Minibinder variants against an Imm8 family immunity protein

The target was an Imm8 family immunity protein from Pirellulaceae, or possibly one domain of it.

Target sequence: MRAEIHHLESNDHVDWNAFLQYQSPDPYDDFGWFHLTVGATDVLGGNDFQVCVATPRAVGRIKHDKFVPGILVDQYDAATVEKAIRDRVESVCGHSWEELVGQLRVFMQWEYEGMAGS

Starting binder sequence: GLDEAEREARAVYREVVRLKKKVEDGYVAYLARWVIFMARKTRRAVAAIRAGDEPGREQNEADIRHSLRRLREFYRLFQVAFAEDMRRQAAR

A model of the two together, with the target as the first chain:
């Protein structure tokens, strides 16, 4: 089975279209957080994840969070960021949902992080 | 019920999004992000039930219980840590 994005939104913009129109004041020094619902092909539902996308120069400004950065991009523009997220998530495949989640947790924060049995 | 869950999640979301703009401490920012994350999940699960997803209703109700629990836990921690961050800023 392969990981599939069922929902993607920006934490920093009112909606996805607003993010798509975002022009960074410095595209070589920027970052943002994104909320995903990830499932598998032909499976209803999924789990929720958060991911940070950042340029290398922005990393020092976001060291507040131990899961940062999840994905590095050379330039922080909407097309580059969306492609980076989709490419990284779609590269995840495995034999079970638990295996997919284990791989996704390498670079994203899972909704059940820190819970017993997670 | 669903109305109460949605109202709570919406109110907490709007407050934390507003207060987050004042945050300077990294741990407080981390807590705010988790509050927002759980609030959005709660609201989406409520919306799915209201849209008539009856095959998924039991799972969405379980999701609401899960996300509200985590929302409340992170929100309590956020309120304490945020107040401390504001005191530290005022002392400068």
């Amino acid at each position: 089975m392969r990981a599939e994005i069922h929902h993607l939104e920006s934490n920093d913009h009112v909606d996805w279209n607003a993010f798509l129109q975002y022009q960074s004041p410095d595209p070589y020094d920027d970052f943002g957080w994104f909320h995903l619902t990830v499932g598998a092909t032909d499976v209803l539902g999924g789990n929720d994840f958060q991911v940070c996308v950042a340029t290398p120069r922005a990393v020092g400004r976001i060291k507040h969070d131990k899961f940062v950065p999840g994905i590095l991009v050379d330039q922080y523009d909407a097309a580059t960021v969306e492609k980076a997220i989709r490419d990284r998530v779609e590269s995840v495949c495995g034999h079970s949902w638990e295996e997919l989640v284990g791989q996704l947790r390498v670079f994203m924060q899972w909704e059940y992080e820190g819970m017993a049995g997670s | 019920g669903l109305d109460e869950a949605e109202r709570e999640a919406r109110a907490v979301y709007r407050e934390v999004v507003r207060l987050k703009k004042k945050v300077e401490d990294g741990y407080v920012a981390y807590l705010a992000r988790w509050v927002i994350f759980m609030a959005r999940k709660t609201r989406r699960a409520v919306a799915a039930i209201r849209a008539g997803d009856e095959p998924g209703r039991e799972q969405n109700e379980a999701d609401i219980r899960h996300s509200l629990r985590r929302l409340r836990e992170f929100y309590r921690l956020f309120q304490v840590a945020f107040a401390e961050d504001m005191r530290r800023q005022a002392a400068r």

All structures were modelled, and computation rather than measurement decided whether a substitution strengthened binding, weakened it or left it alone.

With asparagine in place of Arg33 and histidine in place of Phe37, both on the binder's second helix, predicted binding was about unchanged. Arg33 had formed a salt bridge with target Asp65, and Phe37 had lain against target His35, Asp48, Phe49, Gln50 and Glu111. In a shifted pose, new hydrogen bonds from Asn33 to target Gln50 and from His37 to target Glu9 and Asp48 may have offset the lost contacts. The starting design remained the incumbent.

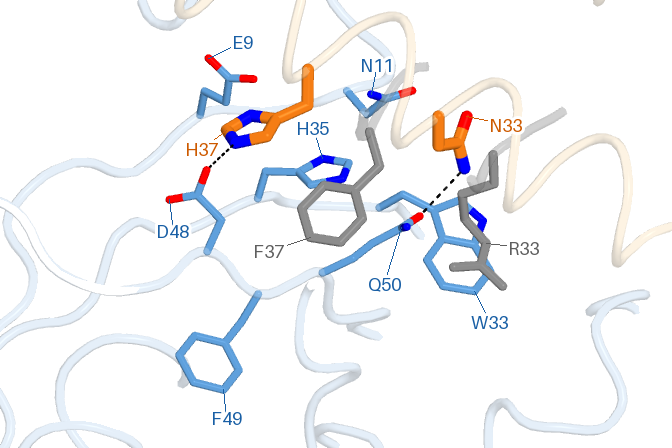
Asn33 and His37 near target Glu9, Asp48 and Gln50, with old side chains gray, new ones orange and target residues blue. These views use one predicted model apiece and draw its polar contacts as dashes; the text follows the consensus of the predictions, so the two can differ.

Leucine in place of Phe37, with tyrosine in place of neighboring Lys41, made predicted binding much weaker. Lys41 had formed salt bridges with target Asp48 and Glu111, which tyrosine cannot do. The variant could not be placed reliably, so its contacts offered no explanation.

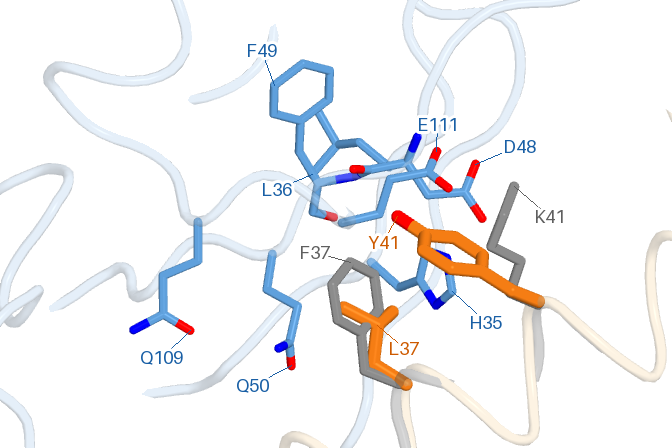
Leu37 and Tyr41, laid onto the incumbent's pose, with target His35, Asp48 and Glu111.

A variant with leucine in place of Arg44, further along that helix, was expected to be a weaker binder. Leucine kept the contact with target His7 and added His35, but could not replace arginine's hydrogen bond to target Thr37, a plausible reason for the decline.

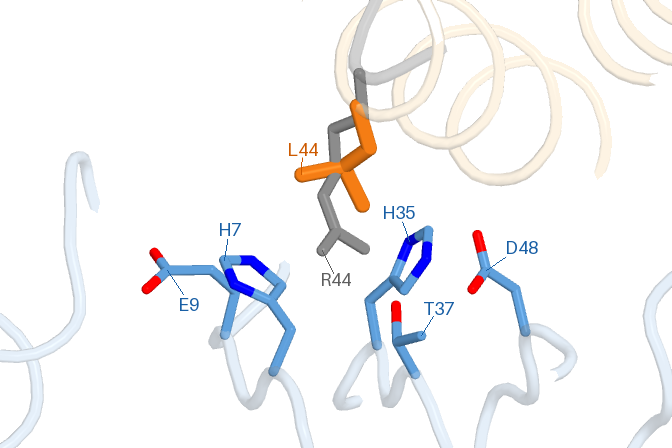
Leucine at binder position 44, with target His7, His35 and Thr37.

Methionine in place of Arg40, also on the second helix, weakened predicted binding. Arginine had hydrogen-bonded to target Asn11 and the backbone of Ser10. Methionine still touched target Glu9 and Asn11 but made neither bond, suggesting that a long side chain without a donor was insufficient.

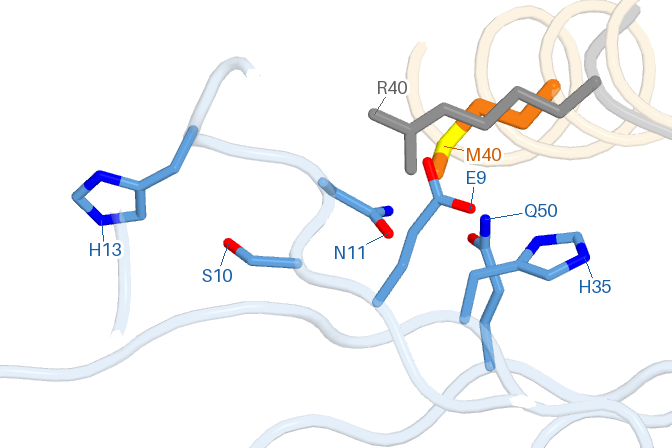
Methionine at binder position 40, with target Glu9, Ser10 and Asn11.

Valine in place of Phe37 and phenylalanine in place of Arg40 gave a much weaker predicted binder. Valine reached only target His35 and Gln50, and Phe40 found no lasting partner. The pose moved, and binder Lys41 lost its salt bridge to target Glu111. Either substitution could have been responsible.

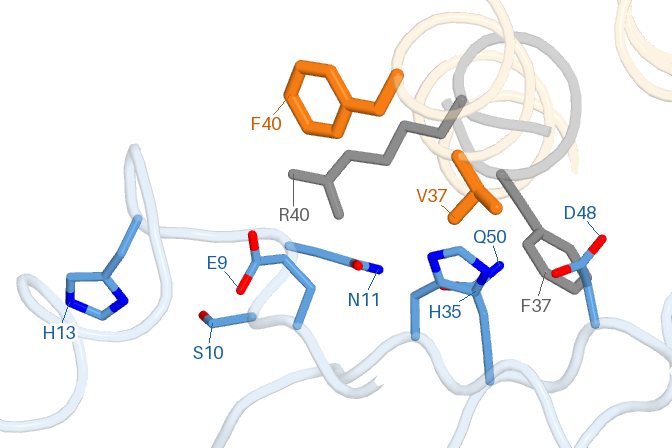
Val37 and Phe40, with target Ser10, Asn11, His35 and Gln50.

With arginine in place of Trp34 and tryptophan in place of His66, predicted binding was far weaker. Trp34 had rested against target Glu111 and Glu113, while His66, on the binder's third helix, had hydrogen-bonded to target Glu111. No dependable pose emerged, leaving the cause unresolved.

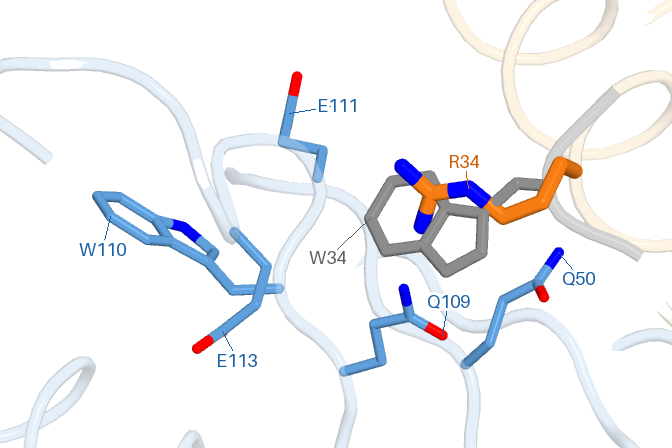
Arginine at binder position 34, with target Trp110, Glu111 and Glu113.

The variant with methionine in place of Lys41 and aspartate in place of Arg70 was expected to bind more weakly. Met41 touched target Asp48 and Glu111 without the salt bridges. On the third helix, Asp70 lost arginine's hydrogen bonds to the backbone of target Glu111 and Glu113. Removing two positive charges beside these acidic residues probably hurt.

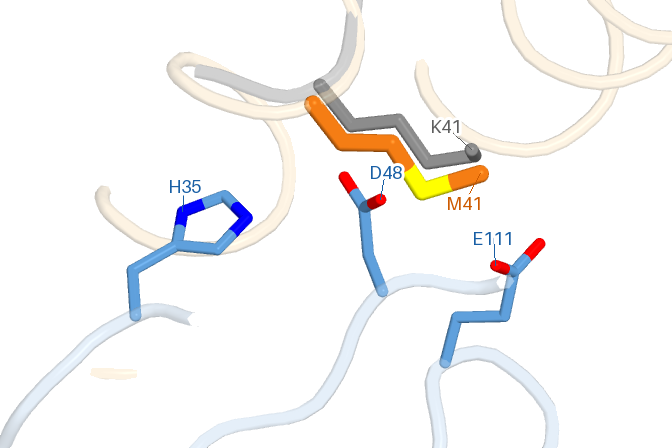
Methionine at binder position 41, with target His35, Asp48 and Glu111.

Tyrosine in place of Arg33 left predicted binding much weaker. The ring kept contact with target Trp33 and hydrogen-bonded to Asp12, but the links to target Asp65 and Gln109 disappeared. Binder Arg40 also lost its bond to target Asn11. The bulky ring may have fitted poorly here.

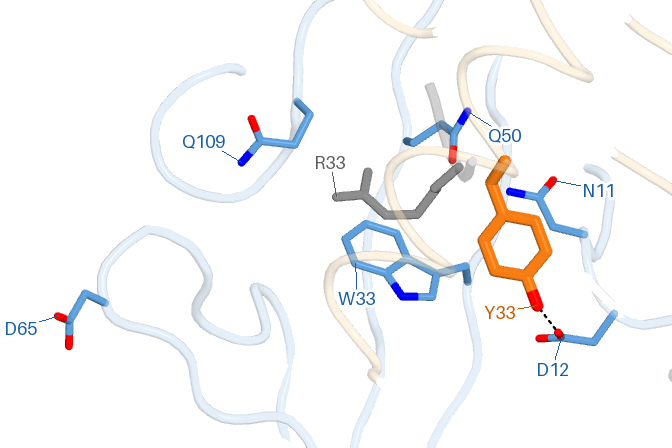
Tyrosine at binder position 33, with target Asp12, Trp33, Asp65 and Gln109.

Aspartate in place of Arg40 produced a much weaker predicted binder. It made no sustained target contact, and the binder shifted, drawing its Phe37 away from target Phe49 and Gln50. A short acid presumably could neither donate to the target's Ser10 backbone nor sit comfortably near Glu9.

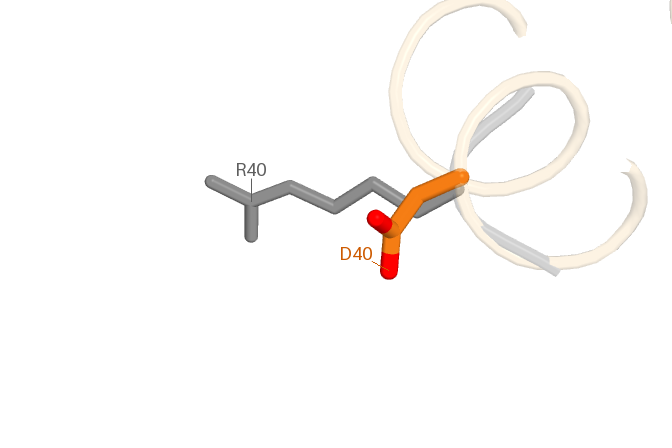
Aspartate at binder position 40, with the old binder laid onto the new pose and no target residue near enough to draw.

Predicted binding was far weaker with isoleucine in place of Arg33 and serine in place of Arg44. Ile33 touched target Asn11, Trp33 and Gln50 without polar bonds, while Ser44 no longer held target His7 or Thr37. The pose changed, perhaps because both ends of this stretch of helix had lost their polar links.

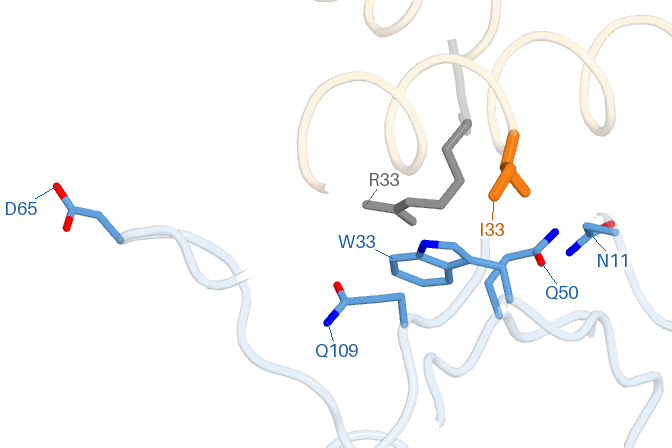
Isoleucine at binder position 33, with target Asn11, Trp33 and Gln50.

Alanine in place of Phe37, together with leucine in place of Lys41, left predicted binding about the same. Each touched only target His35, so most of the ring's contacts and both salt bridges were gone. The binder resettled with its Tyr30 against target Gln109 and its Arg33 backbone bonded to target Asn11, which may have compensated.

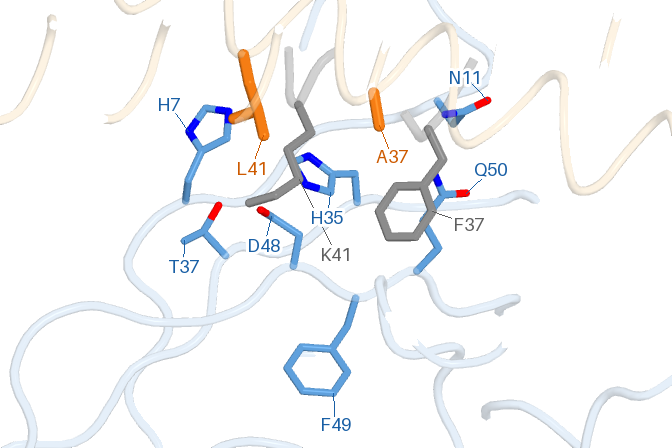
Ala37 and Leu41, with target Asn11, His35 and Asp48.

With aspartate in place of Tyr27 and lysine in place of Arg40, the variant was expected to be a stronger binder, and it became the incumbent. Position 27, early in the second helix, had no persistent target contact before or after. Lys40 kept the hydrogen bond to the backbone of target Ser10 and added one to that of His13, giving up arginine's contacts with Glu9 and Asn11. Its compact amino group may suit those backbone carbonyls, although the two substitutions were not separated.

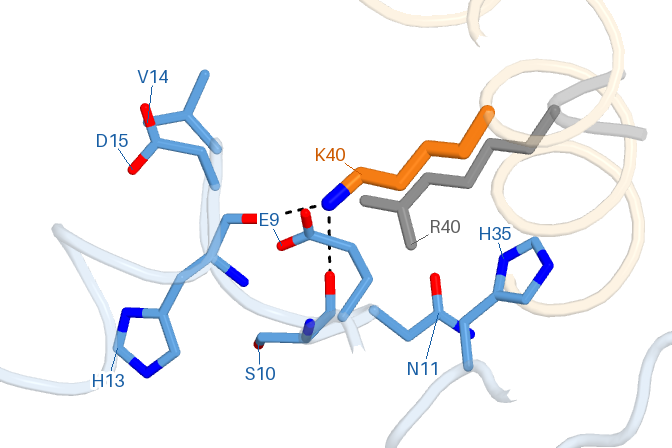
Lysine at binder position 40, with target Ser10, Asn11, His13 and Val14.

Glutamate in place of Arg33 made no appreciable difference to predicted binding and was not kept. It traded arginine's hydrogen bonds with target Gln50 and Gln109 for one with Asn11, and touched target Trp33 and Phe67. The new contacts apparently offset both the lost bonds and the like charge of nearby target Asp12.

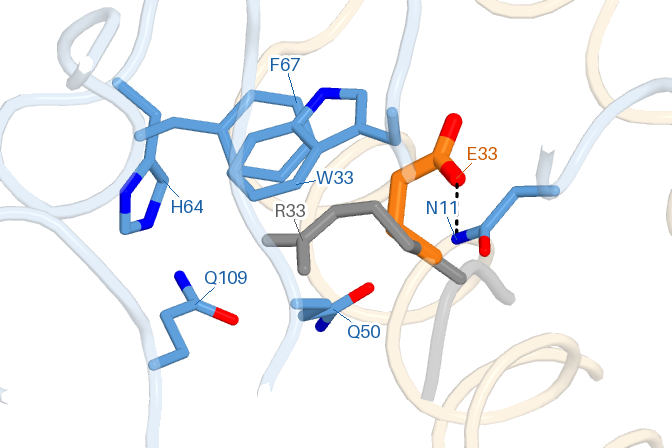
Glutamate at binder position 33, with target Asn11, Trp33 and Phe67.

Serine in place of Phe37 made predicted binding stronger, and this variant took over as the incumbent. Of the ring's partners, serine still rested against target His35, and it formed hydrogen bonds to target Asn11 and Gln50. The backbone of binder Arg33 also bonded to target Asn11, though binder Lys41 lost its salt bridge to target Glu111. A small hydroxyl seemed to suit this polar patch better than a broad ring.

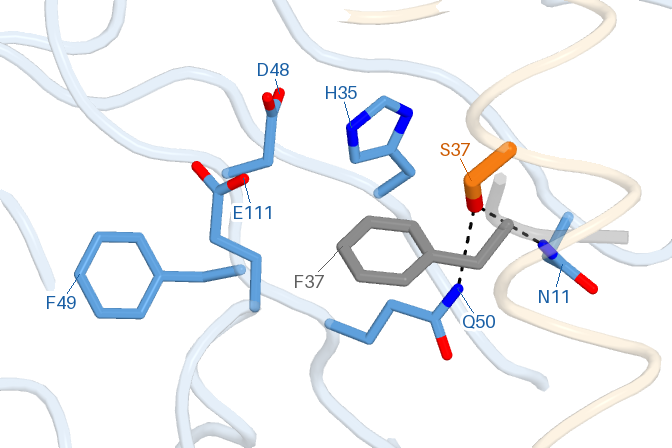
Serine at binder position 37, with target Asn11, His35 and Gln50.

Phenylalanine in place of Ser37 and arginine in place of Lys40 gave much weaker predicted binding. Both restored residues regained their original contacts, and Arg40 formed a salt bridge with target Glu9. Lost were serine's hydrogen bonds and lysine's bonds to the backbone of target His13 and Val14. Since Asp27 was still present, it seemed unable to sustain the gains alone.

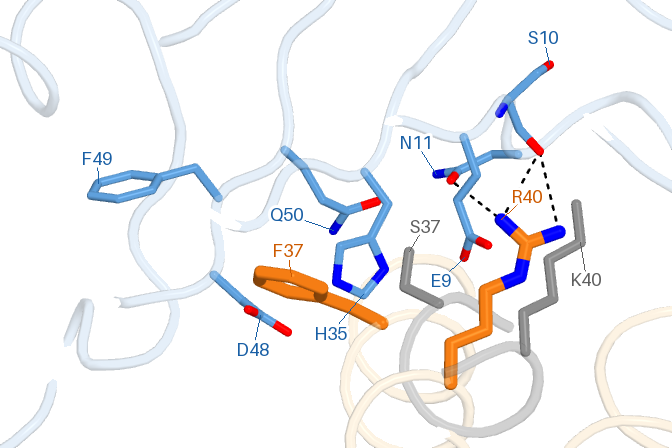
Phe37 and Arg40, with target Glu9, Asn11, His35 and Gln50.

A variant with leucine in place of Ile36 and phenylalanine in place of Lys41 was expected to be a far weaker binder. Leu36 lost isoleucine's contact with target Asn11, and Phe41 touched target His7 instead of pairing with Asp48. Binder Arg33 and Ser37 also lost their bonds to target Asn11, so the damage probably spread beyond the substituted sites.

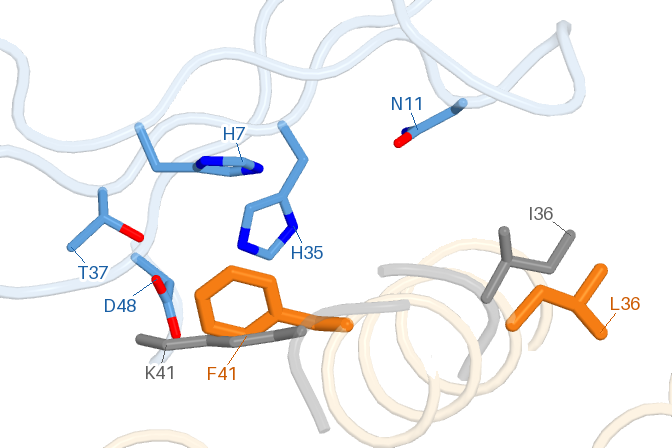
Leu36 and Phe41, with target His7, Asn11 and Asp48.

With histidine in place of Arg69, on the third helix, predicted binding held steady and the incumbent stayed. Arginine had only grazed target Tyr112 and histidine made no consistent contact, so little seemed to be at stake.

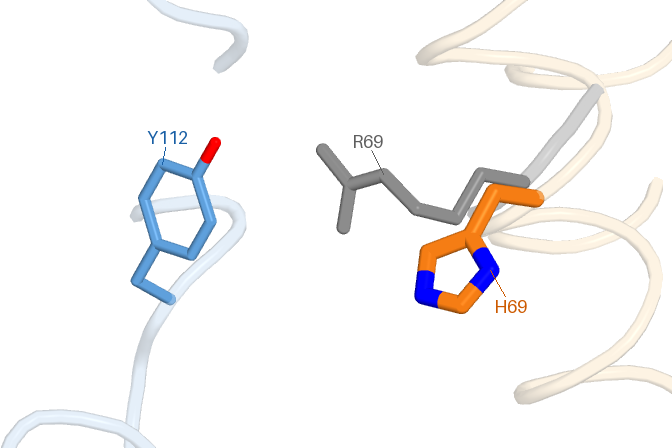
Histidine at binder position 69, with target Tyr112.

The best design overall carried aspartate in place of Tyr27, serine in place of Phe37 and lysine in place of Arg40. It was expected to be a much stronger binder than the starting design, and its interface was modelled with confidence.

Final binder sequence: GLDEAEREARAVYREVVRLKKKVEDGDVAYLARWVISMAKKTRRAVAAIRAGDEPGREQNEADIRHSLRRLREFYRLFQVAFAEDMRRQAAR

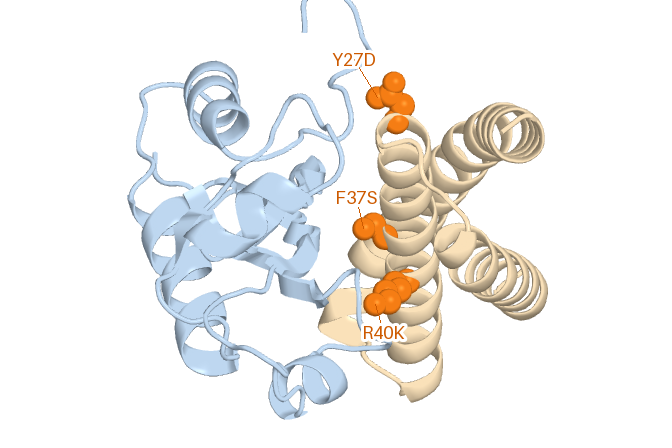
The final complex, with the target pale blue, the binder pale orange and the side chains that differ from the start as orange spheres.

The predictions favored a largely polar face on the binder's second helix. Position 37 did best with a small hydrogen-bonding side chain between target Asn11 and Gln50. Position 40 favored a long, positive donor, with lysine reaching the backbone of target Ser10, His13 and Val14; methionine and aspartate were poor replacements. Position 33 accepted polar side chains, even of opposite charge, but not tyrosine, and position 44 preferred arginine to leucine near target His7.

The modelled interface also rested on binder Lys41 pairing with target Asp48, binder Trp34 lying against target Phe49 and Trp110, and binder His66 and Arg70 holding target Glu111. These positions were changed only in pairs, so their individual requirements remained uncertain. Overall, the predictions argued against aromatic rings at binder position 41 and against exchanging polar bonds for hydrophobic contact unless something else compensated.